The target was ribosomal-protein-serine acetyltransferase from Shewanella: MIALYTDRLVIRTIQQNDWSNVLAINSDQTVLTHIRPVTSTADIESTFKQRLEPWSYDSGEWLTLIIETIQDKTFVGLTGFYKESEAMNRAEVGYLISPNQQGLGYGTESLKEVIDWGIHEFNIQKFIGYCAVDNIGSAQVMRKCGFIQEGLLRQNHQIGDRQIDEYLFGLLQSDIRI

The starting design was a 64-residue minibinder: MSEEEILDALRDLVKRVAERLKGTNLKMILSVTKDPDGEVDIRQPVDKSVFTEEELKELEEILR

Co-folded model of the target and the binder:
């Protein structure tokens, strides 16, 4: 069980009763427009069931955490990371924010806490993240968390029949004063 | 307690602590990790004085 608390948010282990919120956010084209195509309910459910299983950082599997408000348990979104490189102890971050919860600083607030926790718990040396160049909100979240743009990767991702340019962002543990 | 019951109890404690800290420069930072073996890792600010003795006892009881 994981529970990380910020001023407004809890970032916590996914539970069986989160299914309706997980289905809704993964079925929302406006959420996924810069990330991936919407898949079938069966595919979303298969991934959800996998994410309910016990997680370890050394597994290399995605950690998926629920973001919700402390005050009234309002669902905000999903966040997490996985060990992208064993040799470098580097993790890749990812997050989705519900459309009605965007523009409130929740993406930045939650990601900062996840990063601080990941450093303390696993001694993660570097975080990376990708975002579509047109995903202005995601790029702002990355920069506000202290990520530095390390590259522009031309035609690095495909969404349907579109090839998407992506920013590569990086954040070193040494960039954060403990 | 189930994980859901633990999360609900933690939420109620955290709300009370946040209300008590209103108008101060003190910030509560709480991270809880409980592995399948029942071991609990609790991260708090370096200065535990942010929590009262009663709040710390309640936290320990929730995570027992």
């Amino acid at each position: 069980m994981i529970a990380l608390y910020t001023d407004r948010l809890v970032i916590r282990t996914i539970q069986q009763n989160d299914w309706s919120n997980v289905l809704a956010i993964n079925s929302d084209q406006t959420v996924l427009t810069h990330i991936r195509p919407v898949t079938s309910t069966a595919d979303i459910e298969s991934t959800f069931k996998q994410r309910l299983e016990p997680w370890s950082y050394d597994s290399g599997e995605w950690l998926t955490l629920i973001i919700e408000t402390i005050q009234d348990k309002t669902f905000v979104g999903l966040t997490g990371f996985y060990k992208e490189s064993e040799a470098m102890n580097r993790a890749e971050v990812g997050y989705l924010i519900s459309p009605n919860q965007q523009g409130l600083g929740y993406g930045t607030e939650s990601l900062k806490e996840v990063i601080d926790w990941g450093i303390h718990e696993f001694n993660i040396q570097k975080f990376i993240g990708y975002c579509a160049v047109d995903n202005i909100g995601s790029a702002q979240v990355m920069r506000k968390c202290g990520f530095i743009q390390e590259g522009l990767l031309r035609q690095n991702h495909q969404i349907g029949d579109r090839q998407i340019d992506e920013y590569l962002f990086g954040l070193l543990q040494s960039d954060i004063r403990i | 307690m189930s994980e859901e019951e633990i999360l609900d109890a933690l939420r109620d404690l955290v709300k009370r602590v946040a209300e008590r800290l209103k108008g101060t420069n003190l910030k509560m930072i709480l991270s809880v990790t409980k592995d399948p073996d029942g071991e609990v890792d609790i991260r708090q600010p370096v200065d535990k004085s942010v929590f009262t003795e009663e709040e710390l006892k309640e936290l320990e009881e929730i995570l027992r």

The site lay along the target's N-terminal strand, where Met1, Ala3 and Tyr5 formed backbone hydrogen bonds with the binder's first strand. The binder's first helix stretched from target Met1 to the loop carrying Ile70 and Lys73, while its strands approached a target helix bearing Glu113, Trp117 and His120. All structures and outcomes here were computed, and none was measured experimentally.

The first variant had glutamine in place of Leu7, which rested against target Met1 and Arg12, and valine in place of Ser31, which hydrogen-bonded to target Glu113. Computed binding went down. No reliable pose emerged, but losing either a nonpolar contact or a bonding hydroxyl could have been responsible.

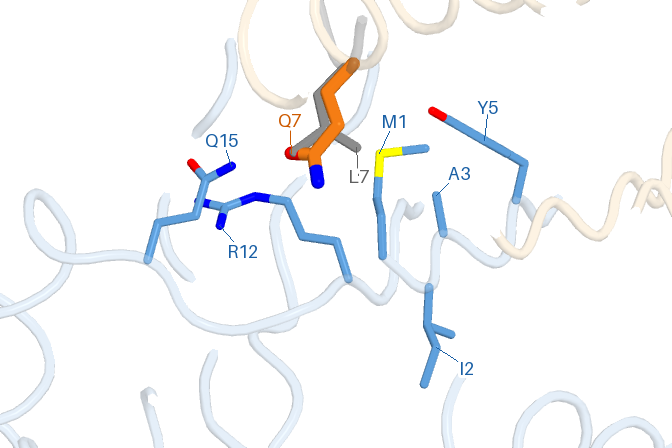
Glutamine in place of binder Leu7 near target Met1 and Arg12, with the old side chain gray, the new one orange and target residues blue. In every panel, a dashed line is a polar contact in that particular model; the discussion ignores those that don't recur across predictions.

Next came isoleucine in place of Leu10, which touched target Tyr5, and alanine in place of Val32, whose backbone paired with target Ala3. The replacements were predicted to be harmless, though no better, and were not kept. Both contacts survived, probably because isoleucine remained nonpolar and strand pairing relied on the backbone.

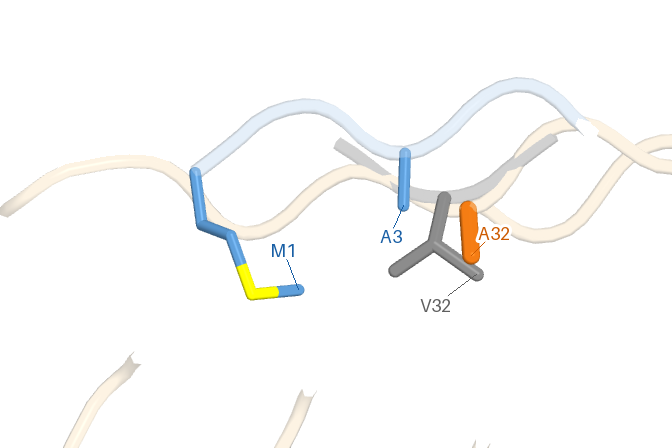
Alanine in place of binder Val32, with target Met1 and Ala3.

Valine in place of Ile6 and tyrosine in place of Lys34 altered residues that met target Met1, through packing and backbone bonding respectively. The pair was predicted to be very damaging. The complex could not be modelled with confidence, leaving the cause unclear.

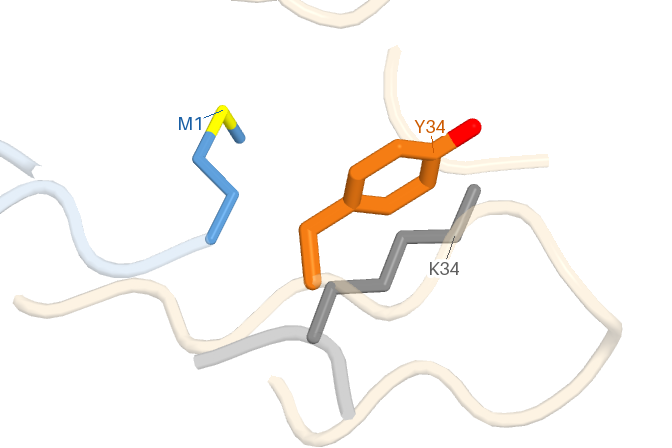
Tyrosine in place of binder Lys34, beside target Met1.

Another variant carried glutamine in place of Lys15, which lay against target Ile70 and Gln71, and arginine in place of Lys27, a loop residue that grazed target Asp7. It was predicted to weaken binding. Arg27 gained a salt bridge to Asp7, while Gln15 hydrogen-bonded to the target loop's backbone but lacked lysine's packing, a loss that may have outweighed the gain.

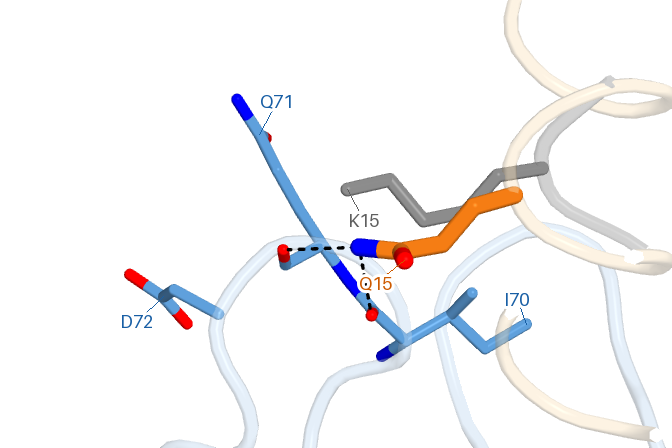
Glutamine in place of binder Lys15, with target Ile70, Gln71 and Asp72.

Alanine in place of Leu10, the neighbor of target Tyr5, accompanied leucine in place of Arg11, which hydrogen-bonded to the backbone of target Ile70 and Gln71 and leaned on Lys73. Computed binding fell sharply, and no dependable pose remained. Leucine's inability to make side-chain hydrogen bonds offered one explanation.

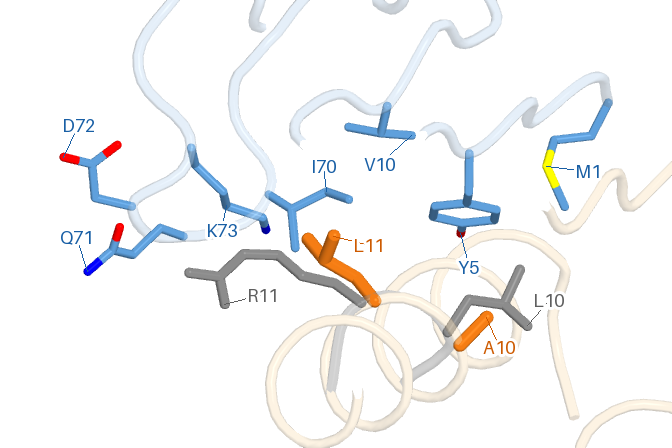
Alanine and leucine in place of binder Leu10 and Arg11, near target Tyr5, Ile70 and Lys73.

Isoleucine in place of the same Arg11 was combined with isoleucine in place of Thr33, a hydrogen-bond partner of target Trp117. Away from the interface, the variant also had proline in place of Val50 and leucine in place of Phe51. The set was predicted to be very harmful. The binder could not be placed reliably, perhaps because polar contacts were removed or its own loop was disturbed.

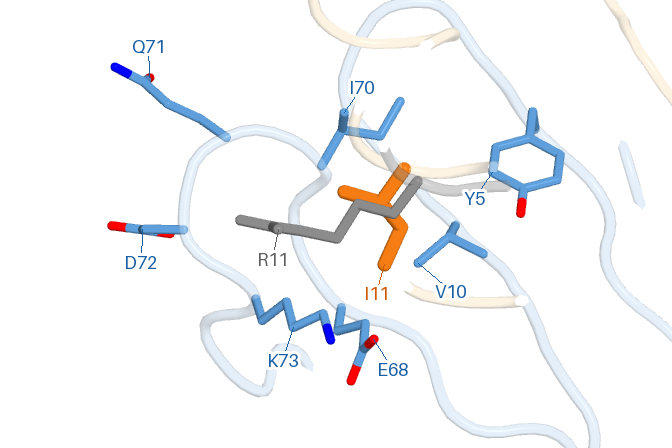
Isoleucine in place of binder Arg11, near target Ile70, Gln71 and Lys73.

The next variant had serine in place of Leu10, isoleucine in place of Met28, serine in place of Ile29 and valine in place of Leu63. Leu10 touched target Tyr5 and Ile29 brushed target Glu113; the others had no lasting contact. Computed binding went up greatly, and this became the parent sequence. Ile28 settled against target Thr6 and Asp7, with a backbone hydrogen bond to Asp7, and Ser29 took over from Ser31 in bonding to Glu113. Ser10 still touched Tyr5, and Val63 made no steady contact. Extending the interface along the strand and offering the carboxylate a hydroxyl plausibly helped, although no replacement was tested alone.

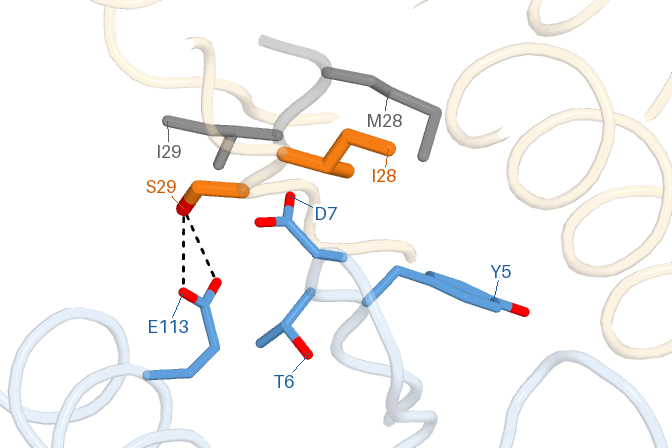
Isoleucine and serine in place of binder Met28 and Ile29, with target Thr6, Asp7 and Glu113.

On this parent, methionine in place of Ser31, which only skimmed target Ala3, Leu4 and Trp117, joined tyrosine in place of Lys34, the partner of target Met1. They were predicted to weaken binding greatly. Met31 reached target Leu4, Asp116, Trp117 and His120, and Tyr34 kept the Met1 contacts, but binder Arg43 lost its hydrogen bond to His120 and Thr33 left target Ile2. Either bulky replacement may have displaced its neighbors.

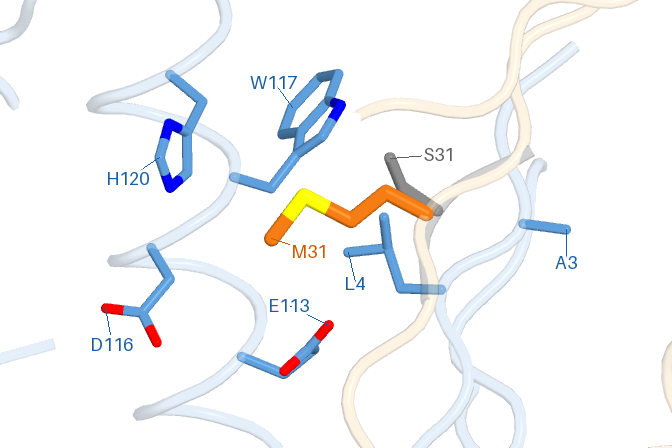
Methionine in place of binder Ser31, among target Leu4, Asp116, Trp117 and His120.

Lysine in place of Pro45 and glutamate in place of Val46 changed loop positions with no persistent target contact. The pair was predicted to be helpful and entered the parent sequence. Lys45 formed a salt bridge with target Asp116, while Glu46 found no target partner. The new charge pair was the likeliest contributor, though contacts also shifted elsewhere.

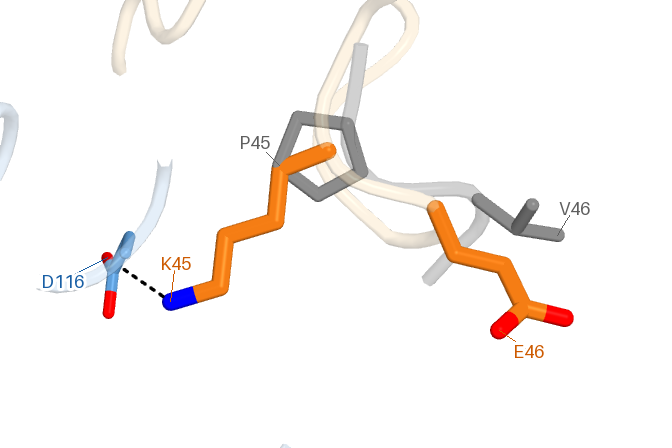
Lysine and glutamate in place of binder Pro45 and Val46, with target Asp116.

Glutamine in place of Arg11 and leucine in place of Lys15 then changed the residues holding the target's Ile70 loop. With them came threonine in place of Ser29 and leucine in place of Val32, the partners of target Glu113 and Ala3. Computed binding dropped steeply. Leu15 kept its packing and Leu32 its strand pairing, and Gln11 bonded to target Tyr5 and Glu68. However, the hydrogen bonds to the loop backbone and Glu113 disappeared, and the new contacts apparently did not compensate.

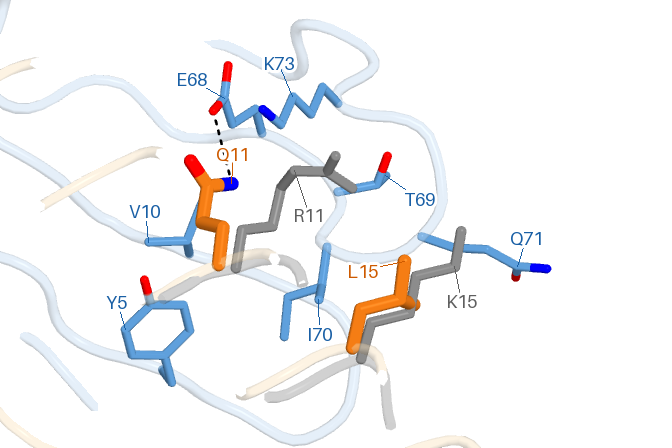
Glutamine and leucine in place of binder Arg11 and Lys15, near target Glu68, Ile70 and Gln71.

Aspartate in place of Glu3, which touched target Met1, was paired with lysine in place of Ser31, still in light contact with target Leu4 and Trp117. This was predicted to be harmful. Asp3 retained its contact, and Lys31 packed more closely and formed a salt bridge with target Glu113. Yet the bond from binder Arg43 to target His120 was again among the losses, suggesting that a long side chain here carried a cost.

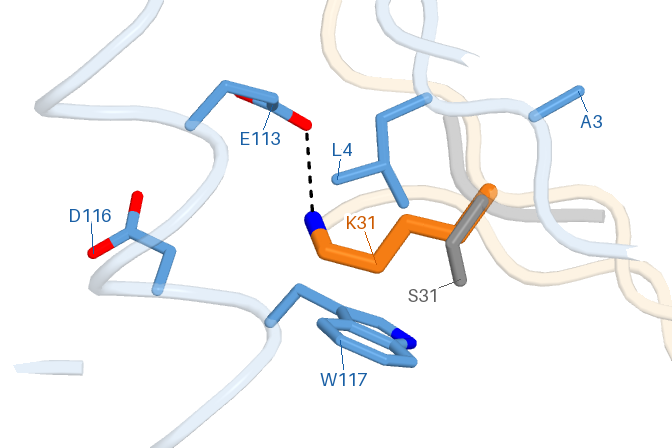
Lysine in place of binder Ser31, with target Leu4, Glu113 and Trp117.

A further variant had tyrosine in place of Val14, which sat against target Tyr5, and alanine in place of Val63, which scarcely reached target Met1. It was predicted to be highly damaging. Tyr14 added contacts with target Thr6 and Ile70, but binder Lys27 lost its salt bridge to target Asp7 and Ile28 left Tyr5. The large ring may have shifted that binder loop, although Ala63, clear of the target, could have affected the fold.

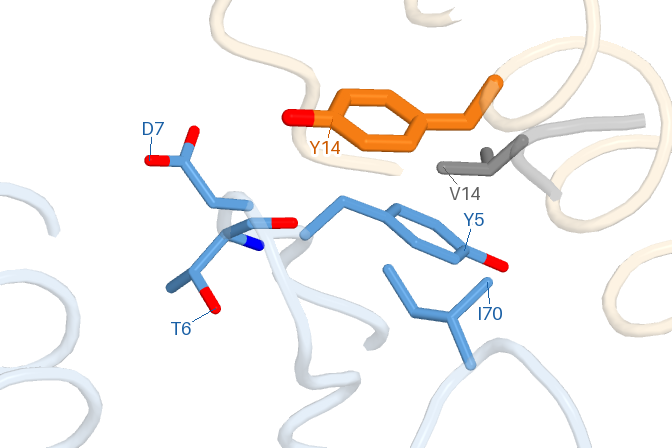
Tyrosine in place of binder Val14, with target Tyr5, Thr6 and Ile70.

Arginine in place of Lys27, by now salt-bridged to target Asp7, was tried with glutamine in place of Ser49, a loop residue off the interface. The variant was predicted to strengthen binding and became the parent sequence. Arg27 kept the same interactions and Gln49 added none, so the contacts did not explain the gain. The result did suggest that Gln15 had been the liability in the earlier Arg27 variant.

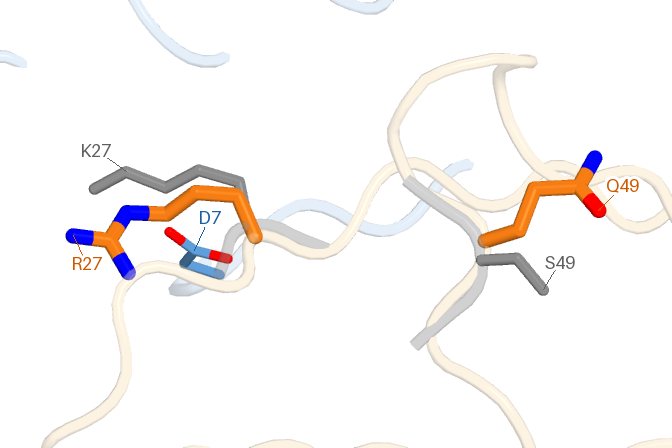
Arginine and glutamine in place of binder Lys27 and Ser49, with target Asp7.

Alanine in place of Leu7 and asparagine in place of Ile28 changed side chains that covered, respectively, target Met1 and Arg12 and target Tyr5 through Asp7. Computed binding went far down. No trustworthy pose was found, but reduced nonpolar packing at both ends of the target strand was a plausible cause.

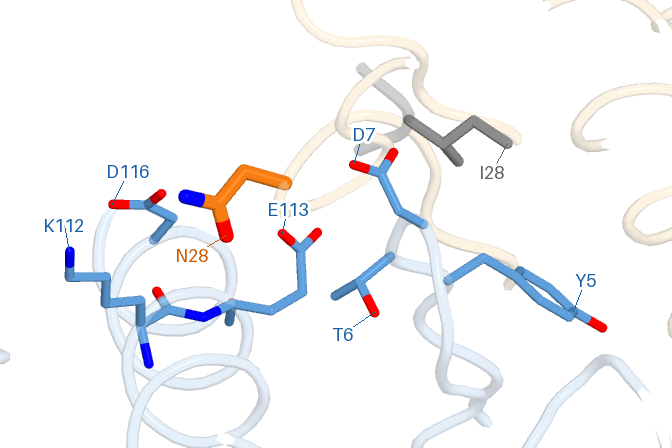
Asparagine in place of binder Ile28, overlaid on the parent's pose near target Tyr5, Thr6 and Asp7.

Glutamine in place of Asp8, which formed a salt bridge with target Lys73, came with phenylalanine in place of Leu30, which paired with and rested against target Tyr5. The combination was predicted to weaken binding severely. Phe30 kept those contacts, but Gln8 hardly reached Lys73, and binder Val32 and Thr33 lost their packing against target Tyr5 and Trp117. The missing charge, the larger ring or both may have been to blame.

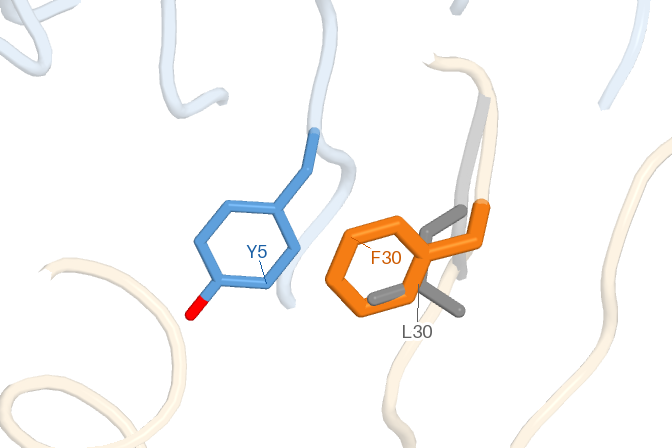
Phenylalanine in place of binder Leu30, beside target Tyr5.

The best design, predicted to bind far better than the start, carried Ser10, Arg27, Ile28, Ser29, Lys45, Glu46, Gln49 and Val63: MSEEEILDASRDLVKRVAERLKGTNLRISLSVTKDPDGEVDIRQKEDKQVFTEEELKELEEIVR

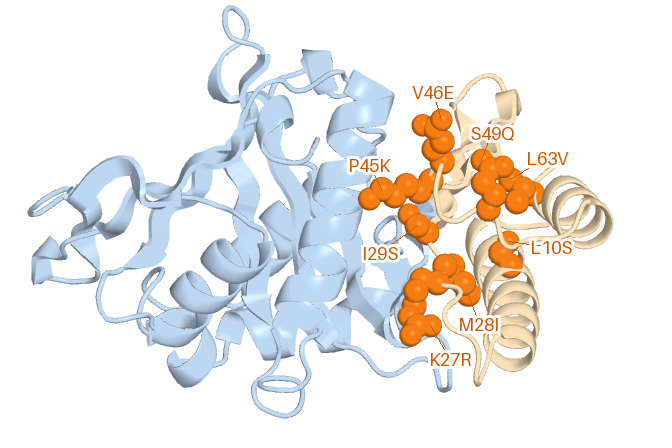
The final complex, with the target pale blue, the binder pale orange and side chains that differed from the start as orange spheres.

The predictions favored a binder that paired with the target's N-terminal strand through the backbone of positions 30, 32 and 34, and covered target Met1 and Tyr5 with aliphatic side chains at 6, 7, 14, 28 and 30. Around this core they favored complementary charges: binder Asp8 for target Lys73, Arg27 for target Asp7 and Lys45 for target Asp116. Long hydrogen-bond donors at binder positions 11 and 15 suited the target's Ile70 loop, and serine at 29 suited its Glu113, while position 10 accepted varied side chains. Because replacements always came in groups, each preference remained an inference. On that evidence, the changes to avoid were removing Leu7, Arg11 or Lys15, enlarging Ser31, and putting aromatic rings at 14, 30 or 34, even where the larger residue made new contacts.